The surface this nanobody covers lies on an FHA domain-containing protein from Inquilinus sp. It is built largely from β-strands bearing hydrophobic side chains, with charged residues in the loops around them.

Target sequence: MGDRVQSIVIGRDERCDLIISSYFASRRHAVVEKRRDRFILTDESSNGTFVVPRQSAEIYLKRESLPLIGRGTISLGAAPGGDDAHTIDYAIGPPD

Starting nanobody: EVQLVESGGGLVQAGGSLRLSCVASGITSNLDNMAWYRQPPGNERDWVATILVVLAYYADSVKGRFTVSRDNAKNTLYLQMNSLEPEDTATYYCWDELRDIWGQGTLVTVSS

Every structure and outcome here is computed, with no experiment behind it. Residues are numbered sequentially along each chain, not by an antibody scheme.

At the start, the binder holds on through CDR2. Its Leu52 rests against target Ile8 and Asp17, Val53 against Val5, Ile8 and Phe39, and Val54 against Phe39 and Ile92. Binder Leu55 sits among target Ile8, Leu18, Ile88 and Tyr90, while Tyr57 covers Leu18 and Ile20. The backbones of binder Val54 and Ala56 hydrogen-bond to those of target Ala91 and Asp89, as paired strands do. Each step swaps binder residues in the baseline, the best design so far, which is replaced only when a variant beats it.

Following Leu31→Ser and Val54→Ile, the binder is predicted to hold the target about as tightly as the baseline, which stays. Position 31, in CDR1, makes no lasting contact either way. Ile54 is β-branched like valine, a shape that suits strands, and keeps both the contacts with target Phe39 and Ile92 and the backbone bond to Ala91.

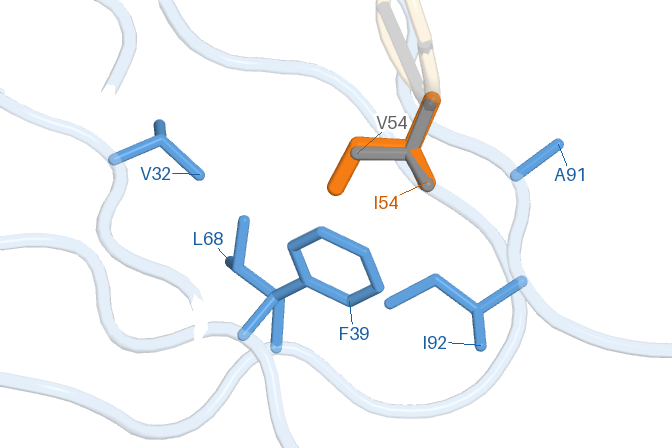
Val54→Ile near target Phe39, Ala91 and Ile92, with the old side chain gray, the new one orange and target residues blue. These views use one predicted model apiece and draw its polar contacts as dashes; the description keeps to bonds found in a majority of the models.

With Ser29→Ala, Leu52→Phe, Val53→Thr and Leu55→Asp, the modelled interface is far less stable. The variant cannot be placed reliably, so only the old contacts offer clues. Aspartate would put a charge among target Ile8, Leu18 and Ile88, where it is costly to strip of water, although the other swaps may contribute.

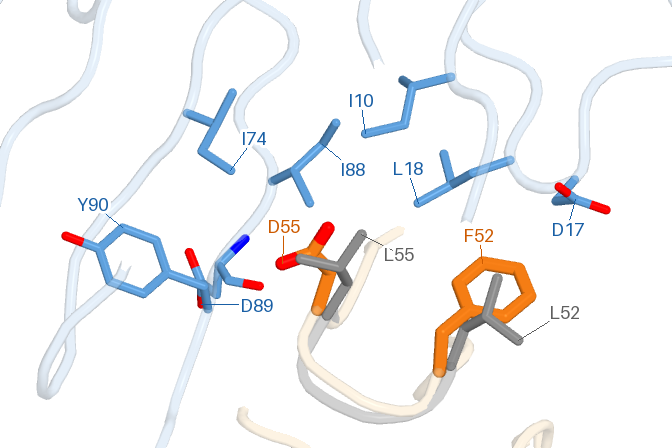
Leu55→Asp and Leu52→Phe laid onto the earlier pose, near target Asp17, Leu18 and Ile88.

Combining Val53→Lys, Val54→Ser, Tyr57→Asn and Tyr58→Phe is predicted to be a large setback. Again no dependable pose emerges. Binder Tyr58 only grazed target Asp89, so the likelier cause is that polar or charged groups replace the side chains covering target Ile8, Phe39, Ile92, Leu18 and Ile20.

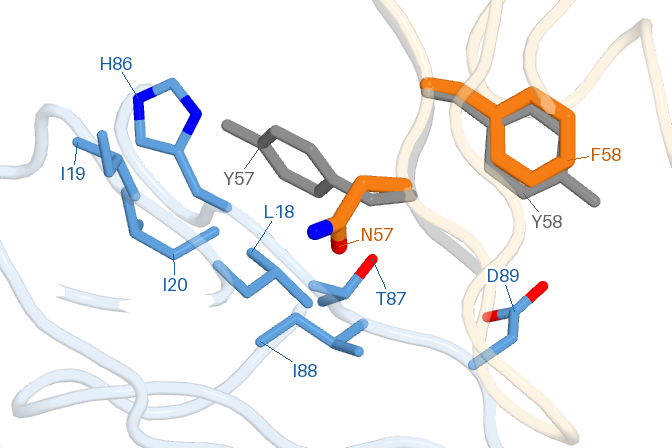
Tyr57→Asn and Tyr58→Phe laid onto the earlier pose, near target Leu18, Ile20 and Asp89.

The variant with Ala56→Leu and Arg99→Leu is a stronger predicted binder and becomes the baseline. Leu56 keeps the backbone bond to target Asp89 and adds side-chain contact with it, though binder Leu55 loses touch with target Tyr90. Position 99, in CDR3, stays clear of the target. The added contact is the visible explanation, but the two swaps are not tested separately.

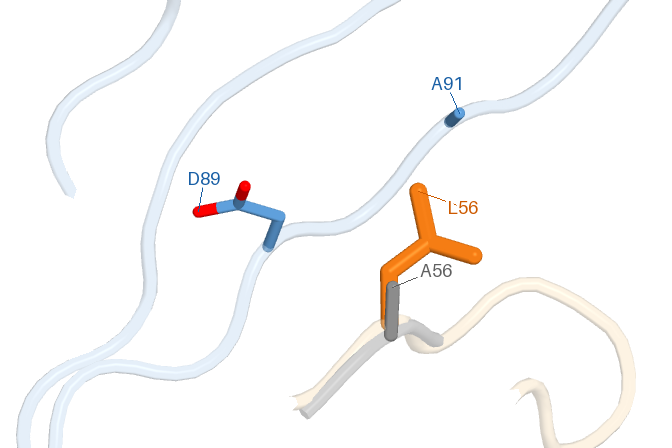
Ala56→Leu beside target Asp89 and Ala91.

After Asp32→Tyr, Asn33→Ile and Val53→Ala, the binder is expected to bind less tightly. Tyr32 removes a negative charge near target Asp3 and reaches Ile8, while position 33 remains marginal. Ala53, however, only skims target Ile8 and Phe39 and loses Val5. That lost coverage probably outweighs any benefit in CDR1.

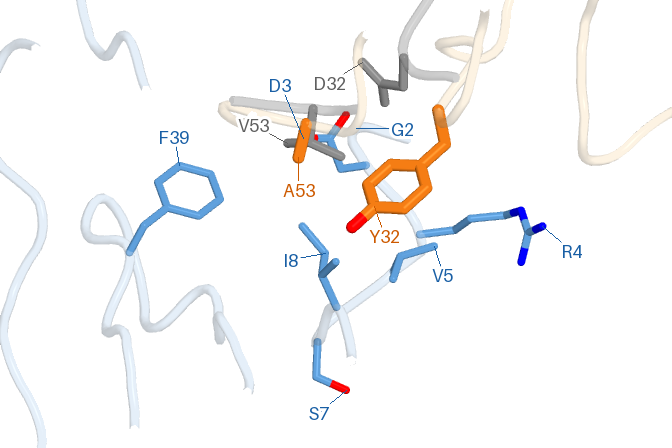
Val53→Ala and Asp32→Tyr near target Asp3, Val5, Ile8 and Phe39.

The interface after Asn30→Tyr, Val54→Leu, Leu55→Val and Tyr57→Asp is computed to be much less stable. Tyr30 finds no lasting partner, and Leu54 adds contact with target Val32. The shorter Val55 gives up target Ile8, Ile10 and Val32, which leucine reaches in this baseline. Asp57 hydrogen-bonds to target His86 and meets Ile88, but uncovers Leu18 and Ile20. The new contacts seem poor compensation for that hydrophobic burial.

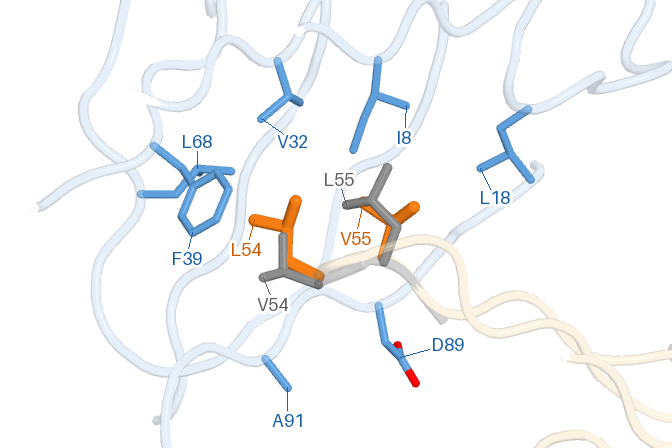
Val54→Leu and Leu55→Val among target Ile8, Leu18, Val32 and Phe39.

Pairing Asn30→Tyr with Val54→Tyr is likely a major setback. Tyr30 only brushes target Met1. Tyr54 keeps valine's contacts and backbone bond, while binder Leu55 loses target Val32. The bulky ring may disturb how the strand sits, but these small contact changes do not fully explain the drop.

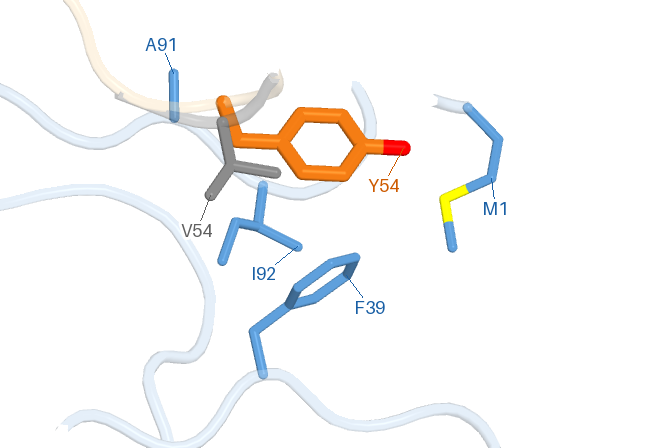
Val54→Tyr near target Phe39, Ala91 and Ile92.

With Ser29→Thr, Val53→Gln, Leu55→Pro and Leu56→Tyr, the design is a far weaker predicted binder, with no trustworthy pose. Proline lacks a backbone NH and fits poorly within a strand, so it could disrupt the flanking bonds to target Ala91 and Asp89. Glutamine also brings a polar group to target Ile8 and Phe39.

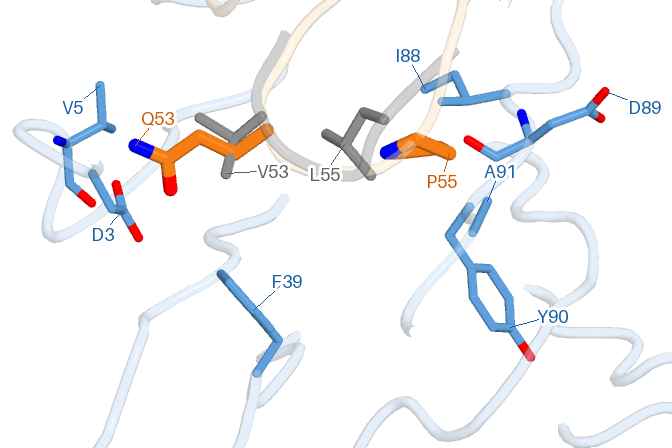
Leu55→Pro and Val53→Gln laid onto the earlier pose, near target Phe39, Asp89 and Ala91.

Following Leu31→Ser, Asn33→Leu, Val54→Ile and Tyr57→His, the binder is predicted to bind more tightly, and all four swaps enter the baseline. Ser31 makes no steady contact, Leu33 grazes target Asp17, and Ile54 preserves valine's contacts. His57 keeps target Ile20 and trades Leu18 and Thr87 for Ile88. The swaps at 31 and 54 were neutral together earlier, which points tentatively to position 33 or 57, where a smaller ring may fit better.

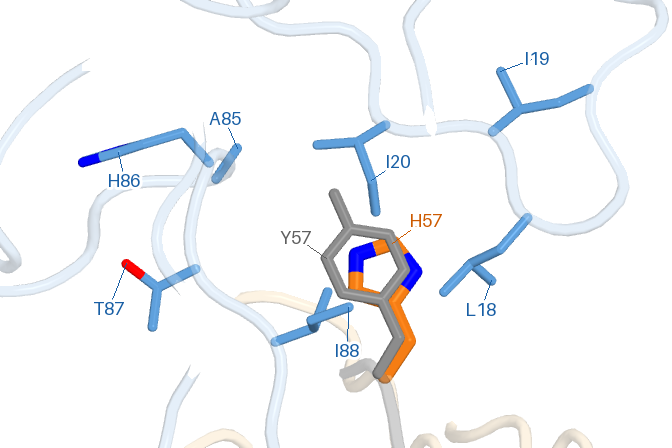
Tyr57→His near target Leu18, Ile20, Thr87 and Ile88.

With Asp32→Ala, Ile54→Asn, Leu55→Ile and Leu56→Ile, the predicted interface is far less stable, and the binder has no well-defined position. Asparagine would set a polar amide against target Phe39 and Ile92. Isoleucine branches closer to the backbone than leucine, so at 55 it may also fit differently around target Ile10 and Val32.

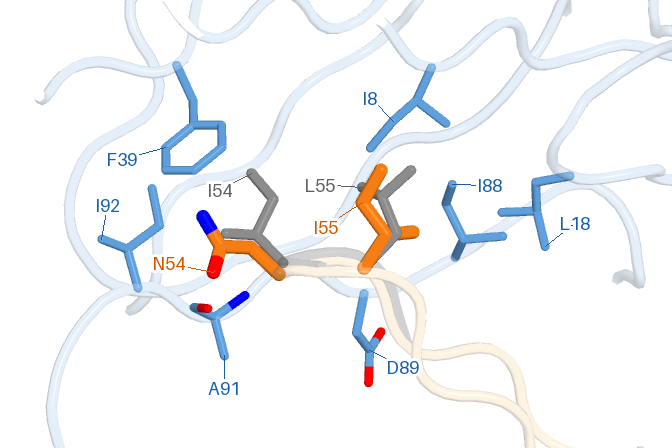
Leu55→Ile and Ile54→Asn laid onto the earlier pose, near target Leu18, Phe39 and Ile92.

Changing CDR1 with Thr28→Ile, Ser29→Asp and Asn30→Pro is likely an improvement, and this variant becomes the baseline. None of these positions held the target steadily before. Now Asp29 forms a salt bridge with target Arg4, binder Ser31 settles against target Val5, and binder His57 hydrogen-bonds to the backbone of target Ala85. The charge pair is a plausible cause, though Ile28 and Pro30 may help shape the loop without making contact.

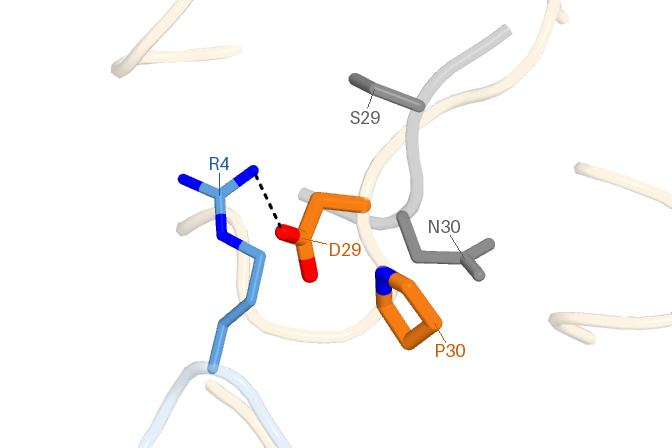
Ser29→Asp and Asn30→Pro near target Arg4, with the old binder laid onto the new pose.

The variant carrying Asp29→Glu, Leu33→Pro, Leu55→Lys and Leu98→Tyr is a much weaker binder in the model and cannot be positioned with confidence. Glutamate retains the charge that pairs with target Arg4, and positions 33 and 98 had little or no contact, though proline could strain CDR1. The chief suspect is lysine's charge among target Ile10, Leu18, Val32 and Ile88.

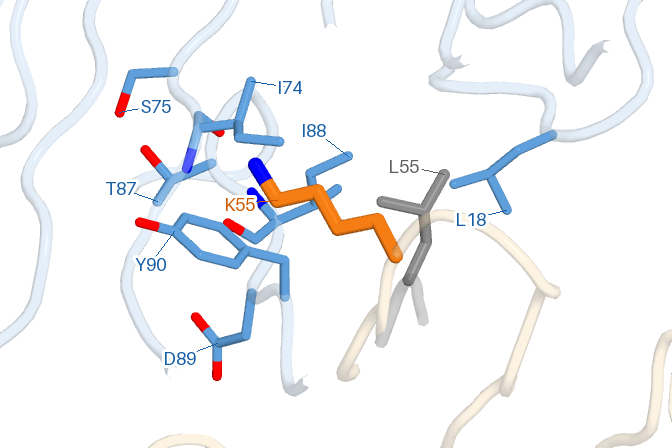
Leu55→Lys laid onto the earlier pose, near target Leu18, Ile74 and Ile88.

After Leu52→Phe, Ile54→Leu and Leu56→Ala, the binder is expected to hold on less tightly. Phe52 trades target Leu18 for Val5. Leu54 reaches target Val32, while binder Leu55 loses it and picks up Ile8 and Tyr90. Ala56 keeps its backbone bond but gives up side-chain contact with target Asp89. This fits the earlier hint that leucine helps at 56, without proving it.

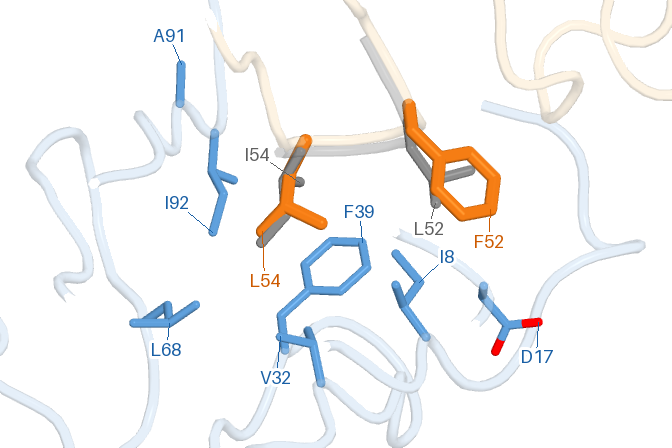
Ile54→Leu and Leu52→Phe near target Ile8, Asp17, Val32 and Phe39.

The interface after Ser31→Phe, Val53→Phe, Leu56→His and Tyr58→Arg is predicted to be much less stable. Phe31 shifts from target Val5 to Gln6, and Phe53 adds Lys34 to its neighbours. His56 retains only the backbone bond to target Asp89, with which Arg58 now forms a salt bridge. The contacts do not clearly account for so large a loss, but a new charge pair evidently does not guarantee a gain.

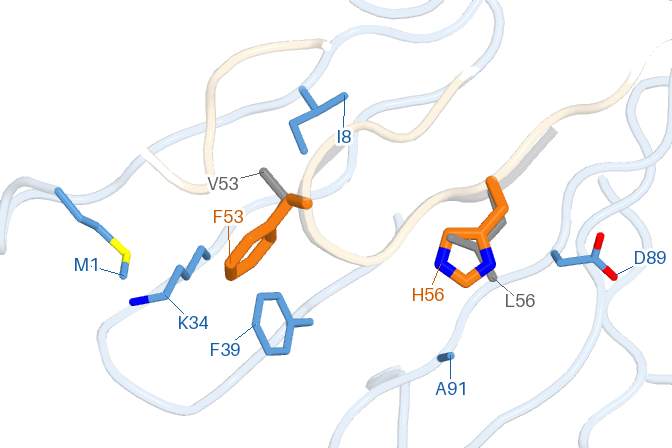
Val53→Phe and Leu56→His near target Ile8, Lys34, Phe39 and Asp89.

Together, Ile54→Val, Leu55→Ala and Tyr58→Leu are likely a severe setback. Val54 keeps the same contacts and Leu58 stays marginal, but Ala55 is too short to fill the space among target Ile10, Leu18, Val32 and Ile88. Binder Val53 also loses target Ile8, and His57 its bond to Ala85, despite new framework contacts elsewhere. Since valine served well at 54 before, the emptied pocket is the probable cause.

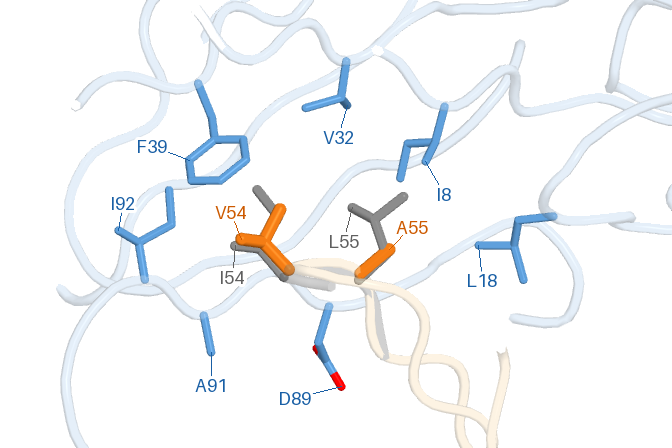
Ile54→Val and Leu55→Ala among target Leu18, Val32, Phe39 and Ile92.

With Thr50→Phe and Leu52→Phe, the design is a far weaker predicted binder. Phe50 presses on target Leu18, which threonine only brushed, and Phe52 keeps leucine's partners. Further along, binder Leu55 trades target Val32 for Ile8, and His57 leaves Ile20 and moves its hydrogen bond from Ala85 to Thr87. The two rings may be nudging the strand out of place.

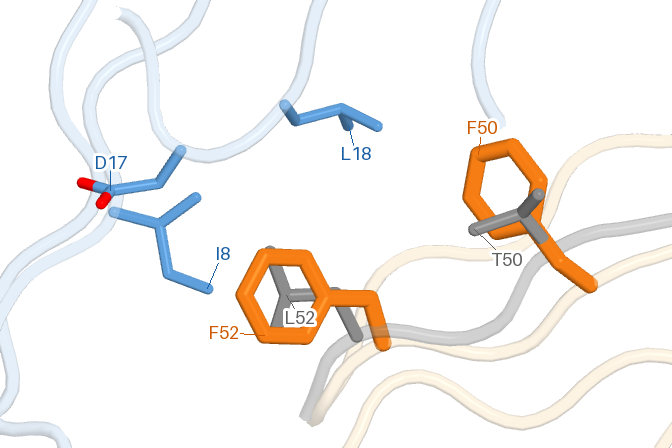
Leu52→Phe and Thr50→Phe near target Ile8, Asp17 and Leu18.

Following Ser31→Lys, Leu52→Thr and Ile54→Leu, the binder is computed to bind far less tightly. Lys31 loses target Val5, and the small, polar Thr52 abandons Asp17 and Leu18 and scarcely reaches Ile8. Leu54 again takes target Val32 from binder Leu55. Lost coverage at 52 plausibly matters, though no swap is isolated.

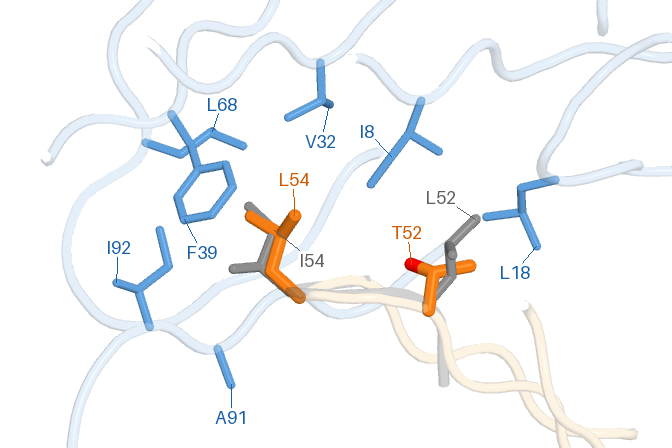
Ile54→Leu and Leu52→Thr near target Ile8, Leu18, Val32 and Phe39.

With Asp29→Trp and His57→Trp, the modelled interface is less stable. Trp29 cannot form the salt bridge with target Arg4. Trp57 lies against target Leu18 but gives up Ile20, Ile88 and the bond to Ala85. Binder Asp32 takes over target Val5 from Ser31, adding a backbone hydrogen bond, but this apparently does not make up for the losses.

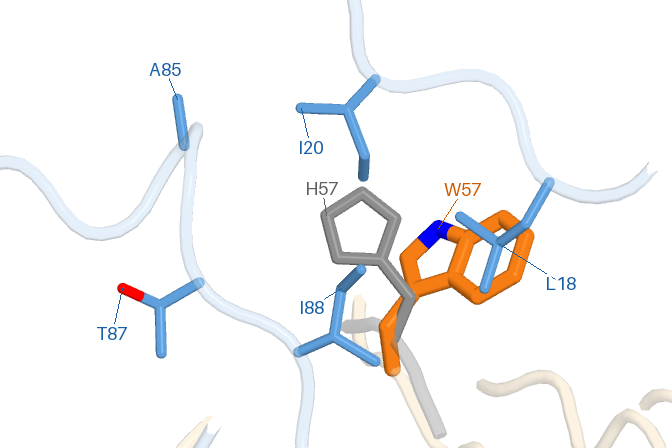
His57→Trp near target Leu18, Ile20, Ala85 and Ile88.

The combination of Leu55→Tyr, Leu56→His and His57→Ile is predicted to be a large setback, and yields no reliable pose. Tyrosine may be too bulky for leucine's place among target Ile10, Leu18, Val32 and Ile88, and isoleucine cannot supply histidine's side-chain hydrogen bond to target Ala85.

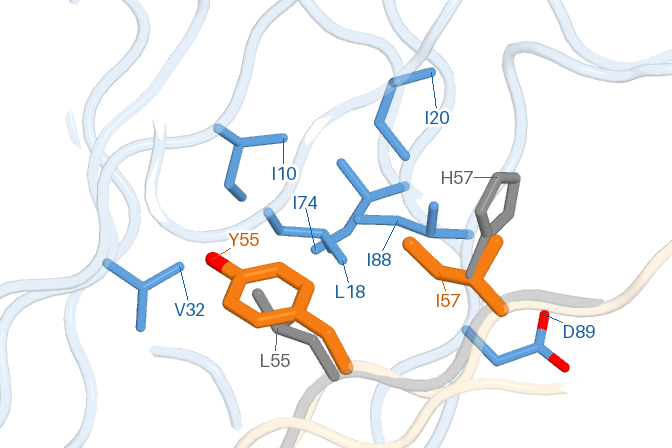
Leu55→Tyr and His57→Ile laid onto the earlier pose, near target Ile10, Leu18, Ile20 and Ile88.

The best design overall carries Thr28→Ile, Ser29→Asp, Asn30→Pro, Leu31→Ser, Asn33→Leu, Val54→Ile, Ala56→Leu, Tyr57→His and Arg99→Leu. It is predicted to bind far better than the starting nanobody, with a confidently modelled interface.

Final nanobody: EVQLVESGGGLVQAGGSLRLSCVASGIIDPSDLMAWYRQPPGNERDWVATILVILLHYADSVKGRFTVSRDNAKNTLYLQMNSLEPEDTATYYCWDELLDIWGQGTLVTVSS

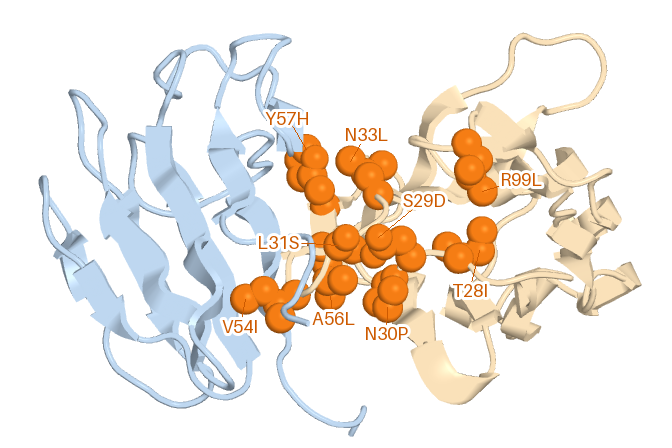
The whole final complex, with the target pale blue, the binder pale orange and side chains that differ from the start as orange spheres.

For this target, the predictions favor a CDR2 strand that pairs with the backbone of target Asp89 and Ala91 and presents medium-sized aliphatic side chains. Binder Leu55 is central, reaching target Ile10, Leu18, Val32 and Ile88; every variant replacing it fares far worse, though always alongside other swaps. Around it, the models prefer leucine at 52 against target Ile8 and Leu18, valine at 53 against Ile8 and Phe39, isoleucine or valine at 54 against Phe39 and Ile92, and leucine at 56 over Asp89.

Polar contacts are favored at the edges. Binder His57 covers target Ile20 and Ile88 while bonding to the Ala85 backbone, Asp29 pairs with target Arg4, Ser31 rests on target Val5, and framework Lys63 bonds to the backbone of target Thr87. The predictions argue against charges, polar groups or proline at binder positions 52 to 55, and against both large aromatic rings that may crowd this stretch and small residues that leave the target's hydrophobic surface uncovered.